# Interface chemistry of an antibody against a betaproteobacterial cytoplasmic protein

A tryptophan, set in a largely hydrophobic loop near the C-terminus, is the most distinctive residue of this site. The target is a cytoplasmic protein from Betaproteobacteria, and the binder is an antibody Fv. All structures here are computed, and each verdict reflects a prediction about the interface, not a measured affinity.

Target sequence: MNKYRLQIWQYDRLWGSFESEGPQAKFAIQDMHHRLPAEQGFQFKLFIARDEKRIIESGPAGIRLLAAEVLYEEMAWPLLIHQPA

Starting antibody: VH: DVQLQESGPSLVKPSQTLSLTCSVTGDSVSRIDLSWIRKFPGNRLEYMGFVYYYGNIYYNPSLKSRISITRDTSKNQYYLDLNSVTTEDTATYYCANLAGVYWGQGTLVTVSA VL: DIVLTQSPATLSVTPGNSVSLSCRASQSVDDYLHWYQQKSHESPRLLIKYASESLSGIPSRFSGSGSGTDFTLSINSVETEDFGMYFCQQNINVLLTFGGGTKLEIK

Computed backbone of the complex, before any changes:
Amino acid sequence: MNKYRLQIWQYDRLWGSFESEGPQAKFAIQDMHHRLPAEQGFQFKLFIARDEKRIIESGPAGIRLLAAEVLYEEMAWPLLIHQPA
Amino acid sequence: DVQLQESGPSLVKPSQTLSLTCSVTGDSVSRIDLSWIRKFPGNRLEYMGFVYYYGNIYYNPSLKSRISITRDTSKNQYYLDLNSVTTEDTATYYCANLAGVYWGQGTLVTVSA
Amino acid sequence: DIVLTQSPATLSVTPGNSVSLSCRASQSVDDYLHWYQQKSHESPRLLIKYASESLSGIPSRFSGSGSGTDFTLSINSVETEDFGMYFCQQNINVLLTFGGGTKLEIK
Repeated sequence: MNKYRLQIWQYDRLWGSFESEGPQAKFAIQDMHHRLPAEQGFQFKLFIARDEKRIIESGPAGIRLLAAEVLYEEMAWPLLIHQPA
Repeated sequence: DVQLQESGPSLVKPSQTLSLTCSVTGDSVSRIDLSWIRKFPGNRLEYMGFVYYYGNIYYNPSLKSRISITRDTSKNQYYLDLNSVTTEDTATYYCANLAGVYWGQGTLVTVSA
Repeated sequence: DIVLTQSPATLSVTPGNSVSLSCRASQSVDDYLHWYQQKSHESPRLLIKYASESLSGIPSRFSGSGSGTDFTLSINSVETEDFGMYFCQQNINVLLTFGGGTKLEIK
């Protein structure tokens, strides 16, 4: 199961993003894309989580998590307007 | 029923610009994500670039300084321009939708002095 | 770039026998791996998407398997119409790449 981030732009300005994971994630991304038409200026970039970077500190008290972040890579998702339901 | 068809010159001289047209019937270019793909002698396939229907364009970095993909919605056509060609650009050129379901027939372009 | 290495480069087979074609990715592409067929003088034809998903109109003798870096296209009982080139292709990133192809030819 992959984690996705759909970045949403309207009239060339970042409007926000939609994140989804789990078995319905692909469908949710496609459904969100379908509901935001290009005629209203919507544009998209799709990202997939490829890795996680963790920064830890090892010391006398043991291991401490300093930071964790998901590493996203932009992907080409064939977003067909006429995809079957 | 979507159909794609490439057109343009079959012979281009080195250093010139290769210009091709992809004509779309059965749907609007405003609804189709489109890619340009070429096949070299020896059967190697290369994605040149693609454009989402809402206009975002992605080029193969190896071609980024030479390639341009544009469209004309009134003519329902996509265009490929490849500048400063060499004999290594000799290939069969295809347009296809990004999902890879619809392909043009391909057009052979030879770059020769 | 994600490099897709296909093997063998050429596969000779008698019609009726079954074959397997390999595609290996230089890094994981999860299931974002697709298979195309290209017969002589034709455009590529999508056979299998997302490693193993069948498409309408593609004969059931074609099947795909694998995930991550190792993928296989299987053709059960090859028919004479199946001869030609086979390519794998990935789209896990925006630099889409094809494998070098496998030529399937009559033995």

Numbering is sequential along each chain. Antibody residues are marked heavy or light, and unmarked residues belong to the target.

In the starting model, heavy Tyr52 hydrogen-bonds to the backbone of Trp77, while heavy Asp33 and light Asn91 bond to the same loop. Other residues of CDR-H2, CDR-L1 and CDR-L3 meet nearby strands and helical residues. Each candidate is built on, and compared with, the incumbent, the best design so far.

## Candidate 1

Heavy Asp27→Tyr + heavy Asp33→Tyr + heavy Tyr52→Ile is expected to hurt binding. Heavy position 33 exchanges its bond to the Leu79 backbone for packing against Trp77 and Pro78, while heavy Ile52 cannot keep the bond to Trp77. Heavy position 27 makes no lasting contact in either form. The antibody shifts and light Asn91 releases Ala76, suggesting that the new packing is poor compensation for lost backbone bonds.

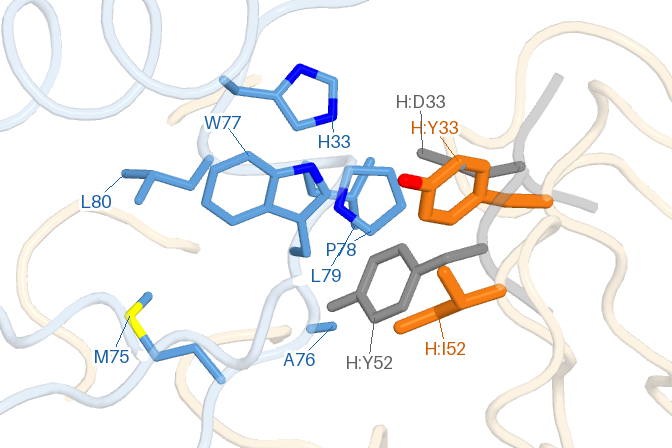
Heavy Asp33→Tyr + heavy Tyr52→Ile beside Trp77, Pro78 and Leu79, with old side chains gray, new ones orange and target residues blue. The close-ups each come from a single predicted structure, whose polar contacts are dashed; the text goes by what most predictions agree on, which may be fewer bonds.

## Candidate 2

With heavy Asp27→Ala + heavy Asp33→Ala + heavy Tyr52→Val, the expected effect is again harmful. Heavy Ala33 and heavy Val52 rest on Pro78, but their nonpolar side chains cannot bond to the loop. The antibody moves, gaining some contacts elsewhere and losing the bond to Ala76. Since large and small replacements fare alike, lost hydrogen bonding is a plausible common cause.

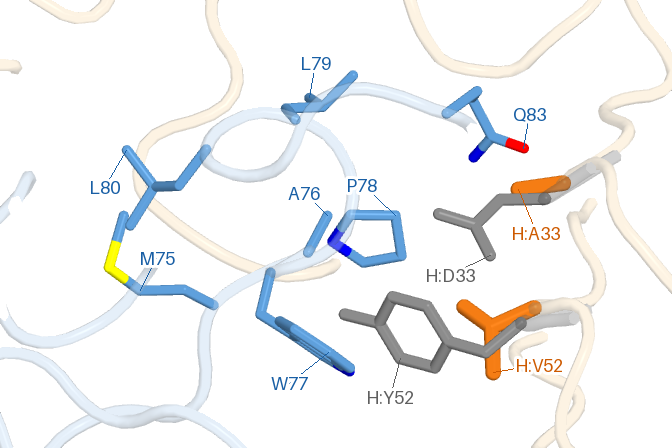
Heavy Asp33→Ala + heavy Tyr52→Val near Trp77, Pro78 and Leu79.

## Candidate 3

Heavy Tyr53→Ser is expected to make little difference. Removing this CDR-H2 ring ends its packing against His33 and Ala38. In the shifted complex, heavy Tyr52 gains packing with Trp77 and light Asn91 loses its bond to Ala76. The ring may be dispensable, or the changes may cancel. The incumbent stays.

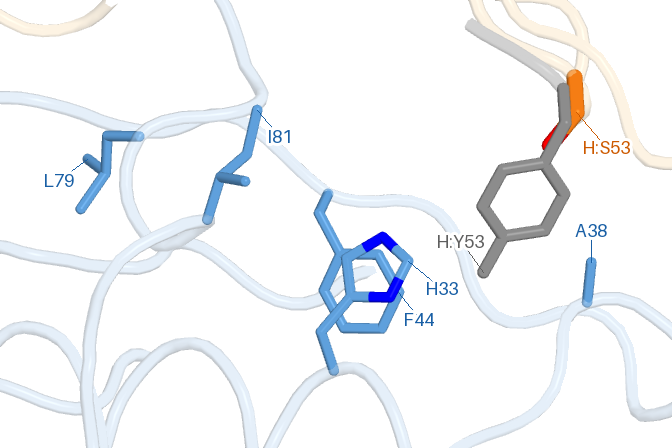
Heavy Tyr53→Ser with His33 and Ala38.

## Candidate 4

Light Asn91→Gln leaves predicted binding about the same and is not kept. The longer CDR-L3 amide bonds to the backbone of Trp77 instead of Ala76, against which it now packs. Light Asn93 gains a main-chain bond with Ala76 but lets go of Glu73, apparently an even exchange.

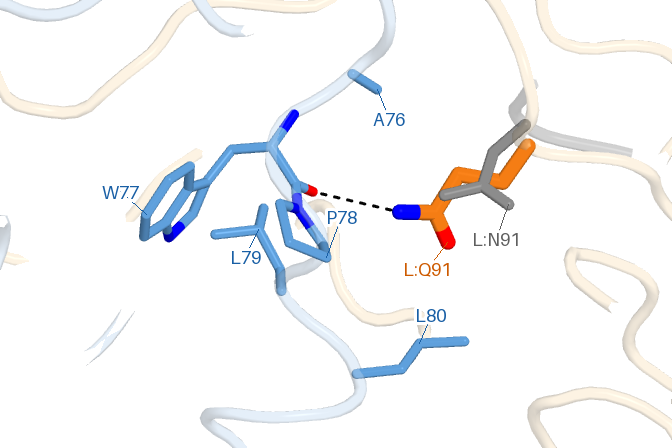
Light Asn91→Gln alongside Ala76 and Trp77.

## Candidate 5

Heavy Asp27→Asn + heavy Arg31→Ser + light Asp30→Thr is expected to help, and becomes the incumbent. These positions are peripheral. Heavy 27 has no stable contact, heavy 31 goes from grazing Ile81 to grazing His82, and light 30 still brushes Asn2. Elsewhere, light Gln27 gains a hydrogen bond to Arg50, although that bond also appears in candidates that bring no gain. Removing charges from the rim may lower the cost of shedding water, but no single mutation can be credited.

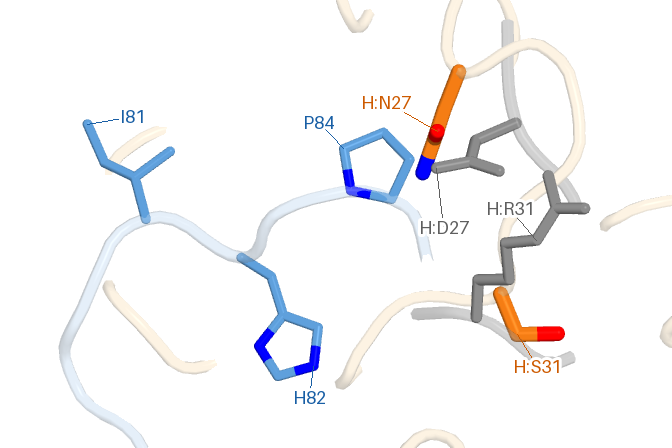
Heavy Arg31→Ser + heavy Asp27→Asn with Ile81, His82 and Pro84.

## Candidate 6

The combination heavy Tyr54→Glu + heavy Asn56→Arg + light Tyr32→Phe is predicted to hurt. Heavy Glu54 still touches Gln43 but loses the tyrosine's packing and backbone bond at Phe44. Heavy position 56, previously marginal, takes over that bond and forms a salt bridge with Glu74. Light Phe32 stays packed but lacks the hydroxyl that bonded to Tyr4. The arginine's gains apparently fail to cover the loss of the tyrosines.

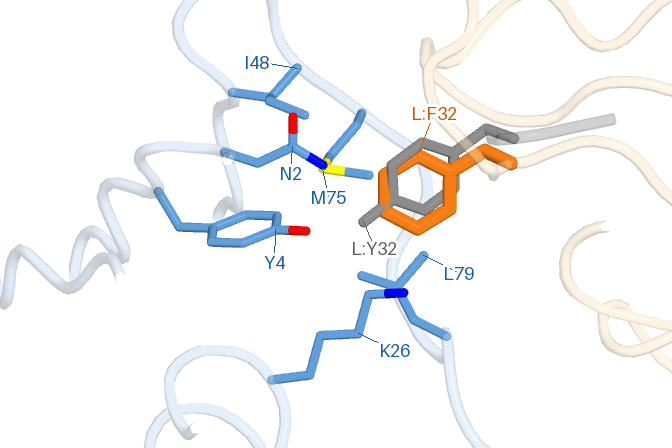
Light Tyr32→Phe among Tyr4, Lys26, Ile48 and Met75.

## Candidate 7

Light Tyr50→Asn is expected to help binding and is carried forward in a new incumbent. Both the old and the new CDR-L2 side chains only skim Lys26. The benefit belongs to this mutation alone, but the contacts do not explain it.

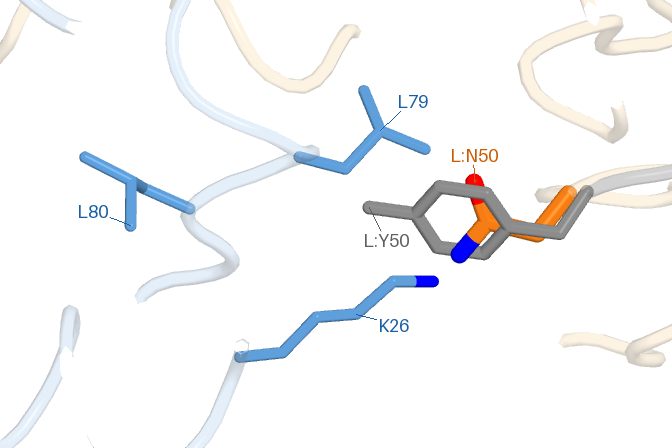
Light Tyr50→Asn near Lys26, Leu79 and Leu80.

## Candidate 8

For heavy Ser28→Thr, the prediction is essentially unchanged, and serine stays. Neither residue engages the target steadily from this CDR-H1 position, so the added methyl group presumably has nothing to pack against.

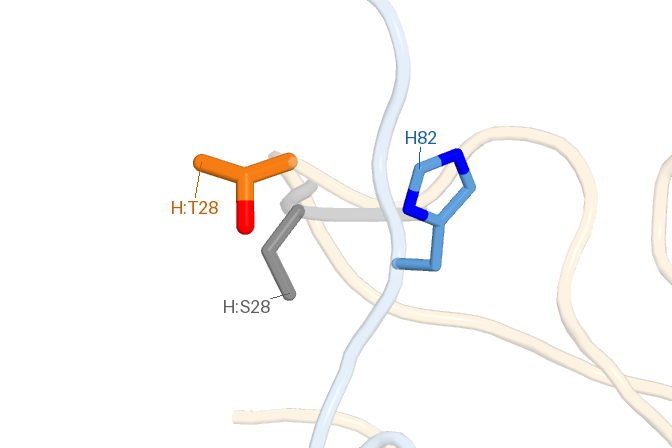
Heavy Ser28→Thr, shown with His82.

## Candidate 9

Heavy Tyr58→Trp is expected to hurt. The CDR-H2 tyrosine both lies against Glu74 and hydrogen-bonds to it, whereas tryptophan holds no stable contact. Aromatic character alone seems insufficient: a phenol can present its hydroxyl to the carboxylate in a geometry that the bulkier indole probably cannot match.

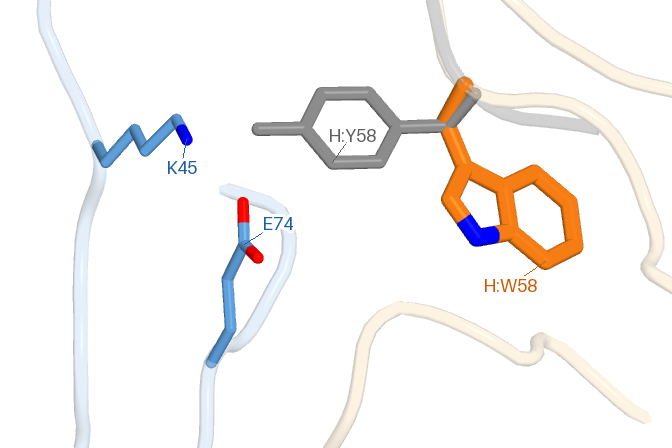
Heavy Tyr58→Trp beside Lys45 and Glu74.

## Candidate 10

Together, heavy Tyr54→Asp + light Thr30→Asp + light Tyr32→Phe are expected to hurt severely. Heavy Asp54 keeps a bond to the Phe44 backbone but no longer packs against that residue. Light Thr30, which rests on Asn2 in the incumbent, gives way to an aspartate with only glancing contact, and light Phe32 loses the bond to Tyr4. Placing carboxylates where neutral groups packed may be costly, though the contributions cannot be separated.

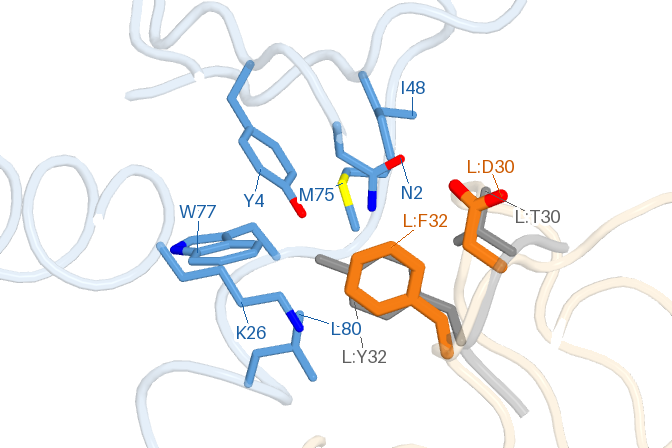
Light Tyr32→Phe + light Thr30→Asp with Asn2, Tyr4, Lys26 and Ile48.

## Candidate 11

Heavy Tyr58→Ser + light Ser28→Asn + light Asp31→Gly is predicted to hurt greatly. In the incumbent, these positions supply the bond to Glu74, a main-chain bond to Arg50 and the salt bridge to Lys26, respectively. The mutant cannot be placed reliably on the target, so its contacts are unknown. Shortening heavy 58 while removing the charge at light 31 may loosen both chains at once.

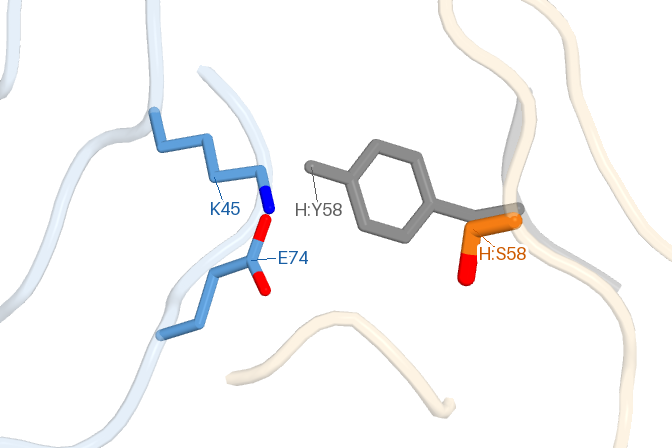
Heavy Tyr58→Ser, drawn with Lys45 and Glu74.

## Candidate 12

Heavy Ser28→Gly is expected neither to help nor to hurt, and is set aside. The position lacks a lasting target contact with or without its side chain, and any added flexibility appears to be tolerated.

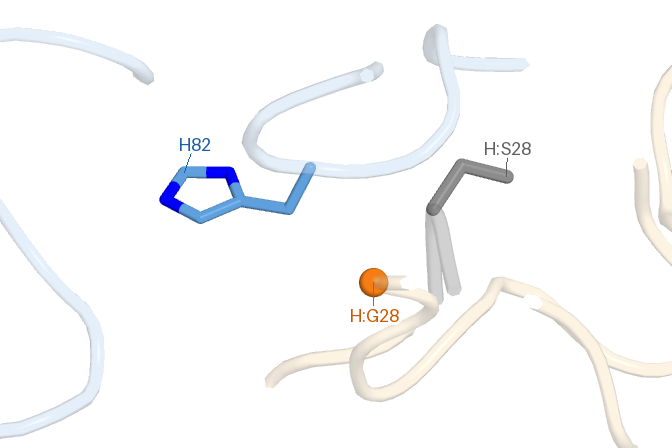
Heavy Ser28→Gly, with His82 in view.

## Candidate 13

From heavy Tyr54→Gln + light Thr30→Val + light Ile92→Arg, a large loss of binding is expected. Heavy Gln54 retains packing with Gln43 and Phe44 but bonds to His33 in place of the Phe44 backbone. Light Val30 still meets Asn2. Light Arg92 gains a salt bridge to Glu73 while abandoning the isoleucine's packing against Arg50, whose positive charge may repel it. Bonds from light Ser28 to Arg50 and heavy Asn56 to Gln43 also disappear, so the new polar contacts come at the expense of existing ones.

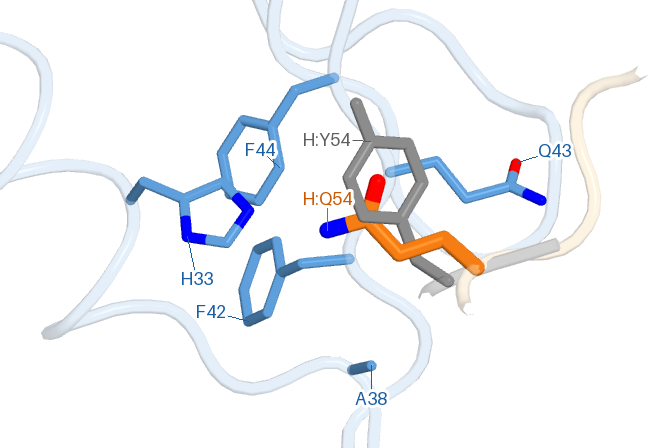
Heavy Tyr54→Gln among His33, Gln43 and Phe44.

## Candidate 14

Heavy Tyr102→Phe + light Ser28→Thr + light Ile92→Phe is predicted to be neutral, leaving the incumbent in place. Heavy Phe102 loses the bond to the His82 backbone, and light positions 27 and 28 lose theirs to Arg50. However, light Phe92 preserves packing with Ile48 and Arg50 and extends it to Glu73, while light Asn91 adds a main-chain bond with Ala76. These gains may offset the losses.

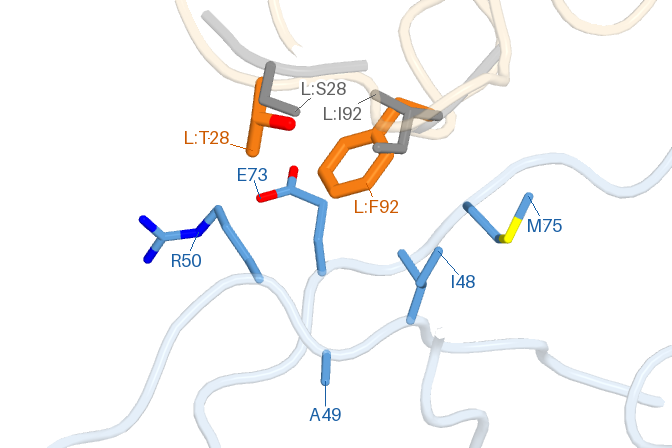
Light Ile92→Phe + light Ser28→Thr near Ile48, Arg50 and Glu73.

## Candidate 15

Heavy Ser28→Asn has no appreciable expected effect and is not adopted. Like serine, threonine and glycine, asparagine finds no steady partner here, consistent with a position outside the working interface.

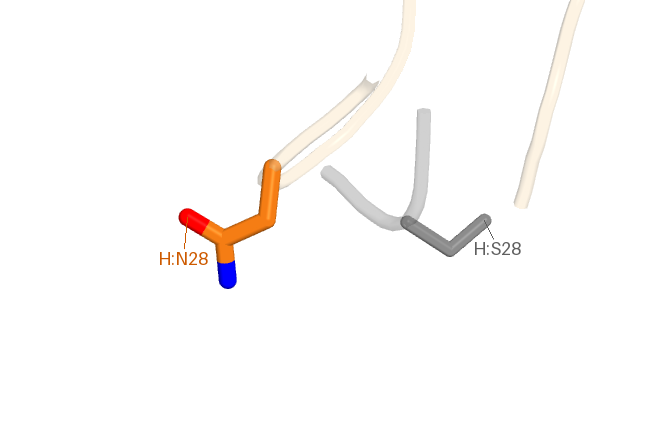
Heavy Ser28→Asn, with the old antibody superimposed on the new pose and no target residue near enough to draw.

## Candidate 16

Combining heavy Tyr53→Ser + heavy Tyr54→Asp + light Tyr32→Phe is expected to hurt substantially. CDR-H2 gives up packing against His33 and Phe44 and only grazes Ala38, while light Phe32 again forfeits the bond to Tyr4. Heavy Asp54 and heavy Asn56 both bond to the Phe44 backbone without rescuing the design. Because heavy Tyr53→Ser alone is neutral in the starting design, suspicion falls mainly on the other mutations, both shared with candidate 10.

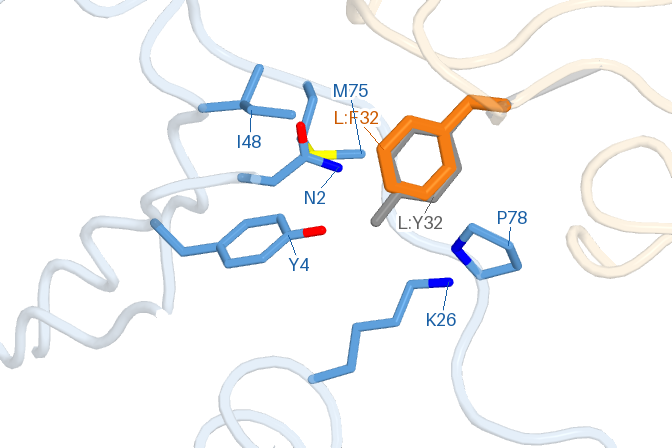
Light Tyr32→Phe surrounded by Tyr4, Lys26, Ile48 and Met75.

## Candidate 17

Heavy Asp33→Asn + heavy Tyr53→Arg + heavy Tyr54→Phe is predicted to hurt sharply. Heavy Asp33 has no stable contact in this incumbent, nor does its replacement. Heavy Arg53 leaves His33 and Ala38 for a salt bridge with Glu39. Heavy Phe54 keeps the ring packing and bonds to Gln43 through its own main chain, but loses the bond to Phe44. The tyrosine hydroxyl may therefore matter, although the arginine could also be responsible.

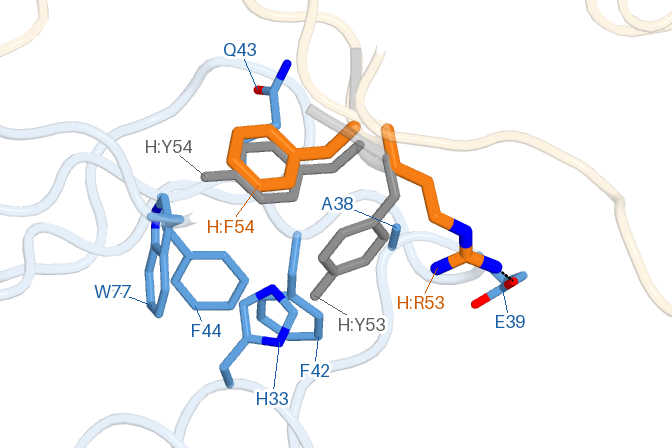
Heavy Tyr54→Phe + heavy Tyr53→Arg with His33, Glu39, Gln43 and Phe44.

## Candidate 18

Light Asp31→Gln is expected to hurt. The salt bridge from CDR-L1 to Lys26 is replaced by a hydrogen bond to Asn2, which light Thr30 now bonds to as well. These neutral interactions appear to be worth less than a carboxylate paired with the lysine.

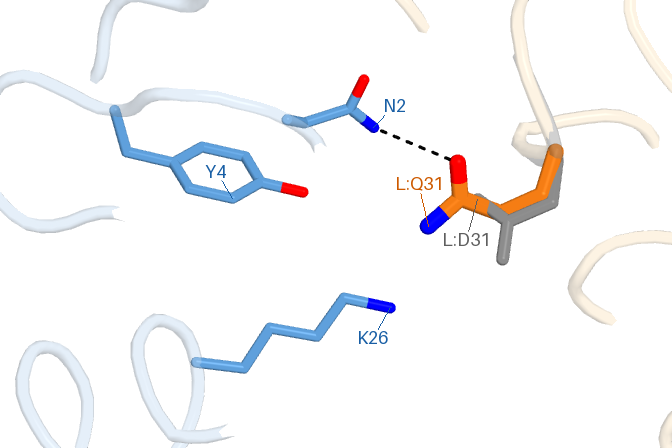
Light Asp31→Gln beside Asn2, Tyr4 and Lys26.

## The resulting design and the target's preferences

The best design overall is candidate 7, carrying heavy Asp27→Asn + heavy Arg31→Ser + light Asp30→Thr + light Tyr50→Asn. Its predicted binding is far better than that of the start, and its interface is modelled with confidence.

Final antibody: VH: DVQLQESGPSLVKPSQTLSLTCSVTGNSVSSIDLSWIRKFPGNRLEYMGFVYYYGNIYYNPSLKSRISITRDTSKNQYYLDLNSVTTEDTATYYCANLAGVYWGQGTLVTVSA VL: DIVLTQSPATLSVTPGNSVSLSCRASQSVTDYLHWYQQKSHESPRLLIKNASESLSGIPSRFSGSGSGTDFTLSINSVETEDFGMYFCQQNINVLLTFGGGTKLEIK

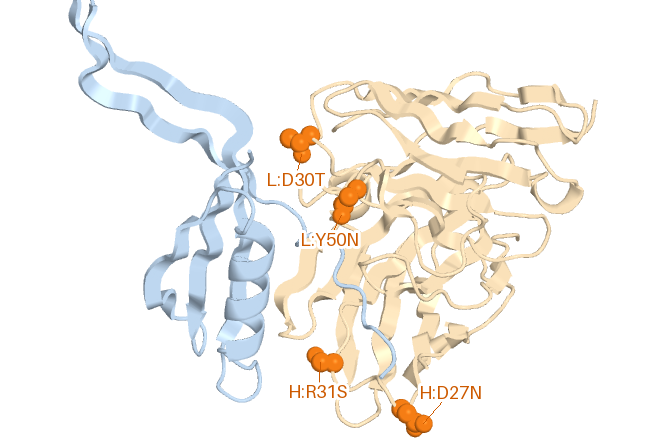
The whole final complex, with the target pale blue, the antibody pale orange and side chains that differ from the start as orange spheres.

The predictions favor preserving the central contacts and adjusting the rim, where neutral polar residues of modest size account for the gains. The clearest requirements, each supported by a single mutation, are tyrosine rather than tryptophan at heavy 58, facing Glu74, and an acidic side chain at light 31, facing Lys26.

Combined mutations support further preferences less directly. Tyrosine suits heavy 54, where it both packs against Phe44 and bonds to its backbone, and light 32, where it bonds to Tyr4. Heavy 52 appears to need a hydrogen-bonding group that reaches the Trp77 backbone. Light 92 favors a hydrophobic residue, isoleucine or possibly phenylalanine, against Ile48 and Arg50. Heavy 28 tolerates every residue tried, and heavy 53 accepts serine in the starting design.

The predictions argue against acidic residues at heavy 54, against stripping hydroxyls from the central tyrosines, and against arginines that gain a salt bridge by giving up established packing.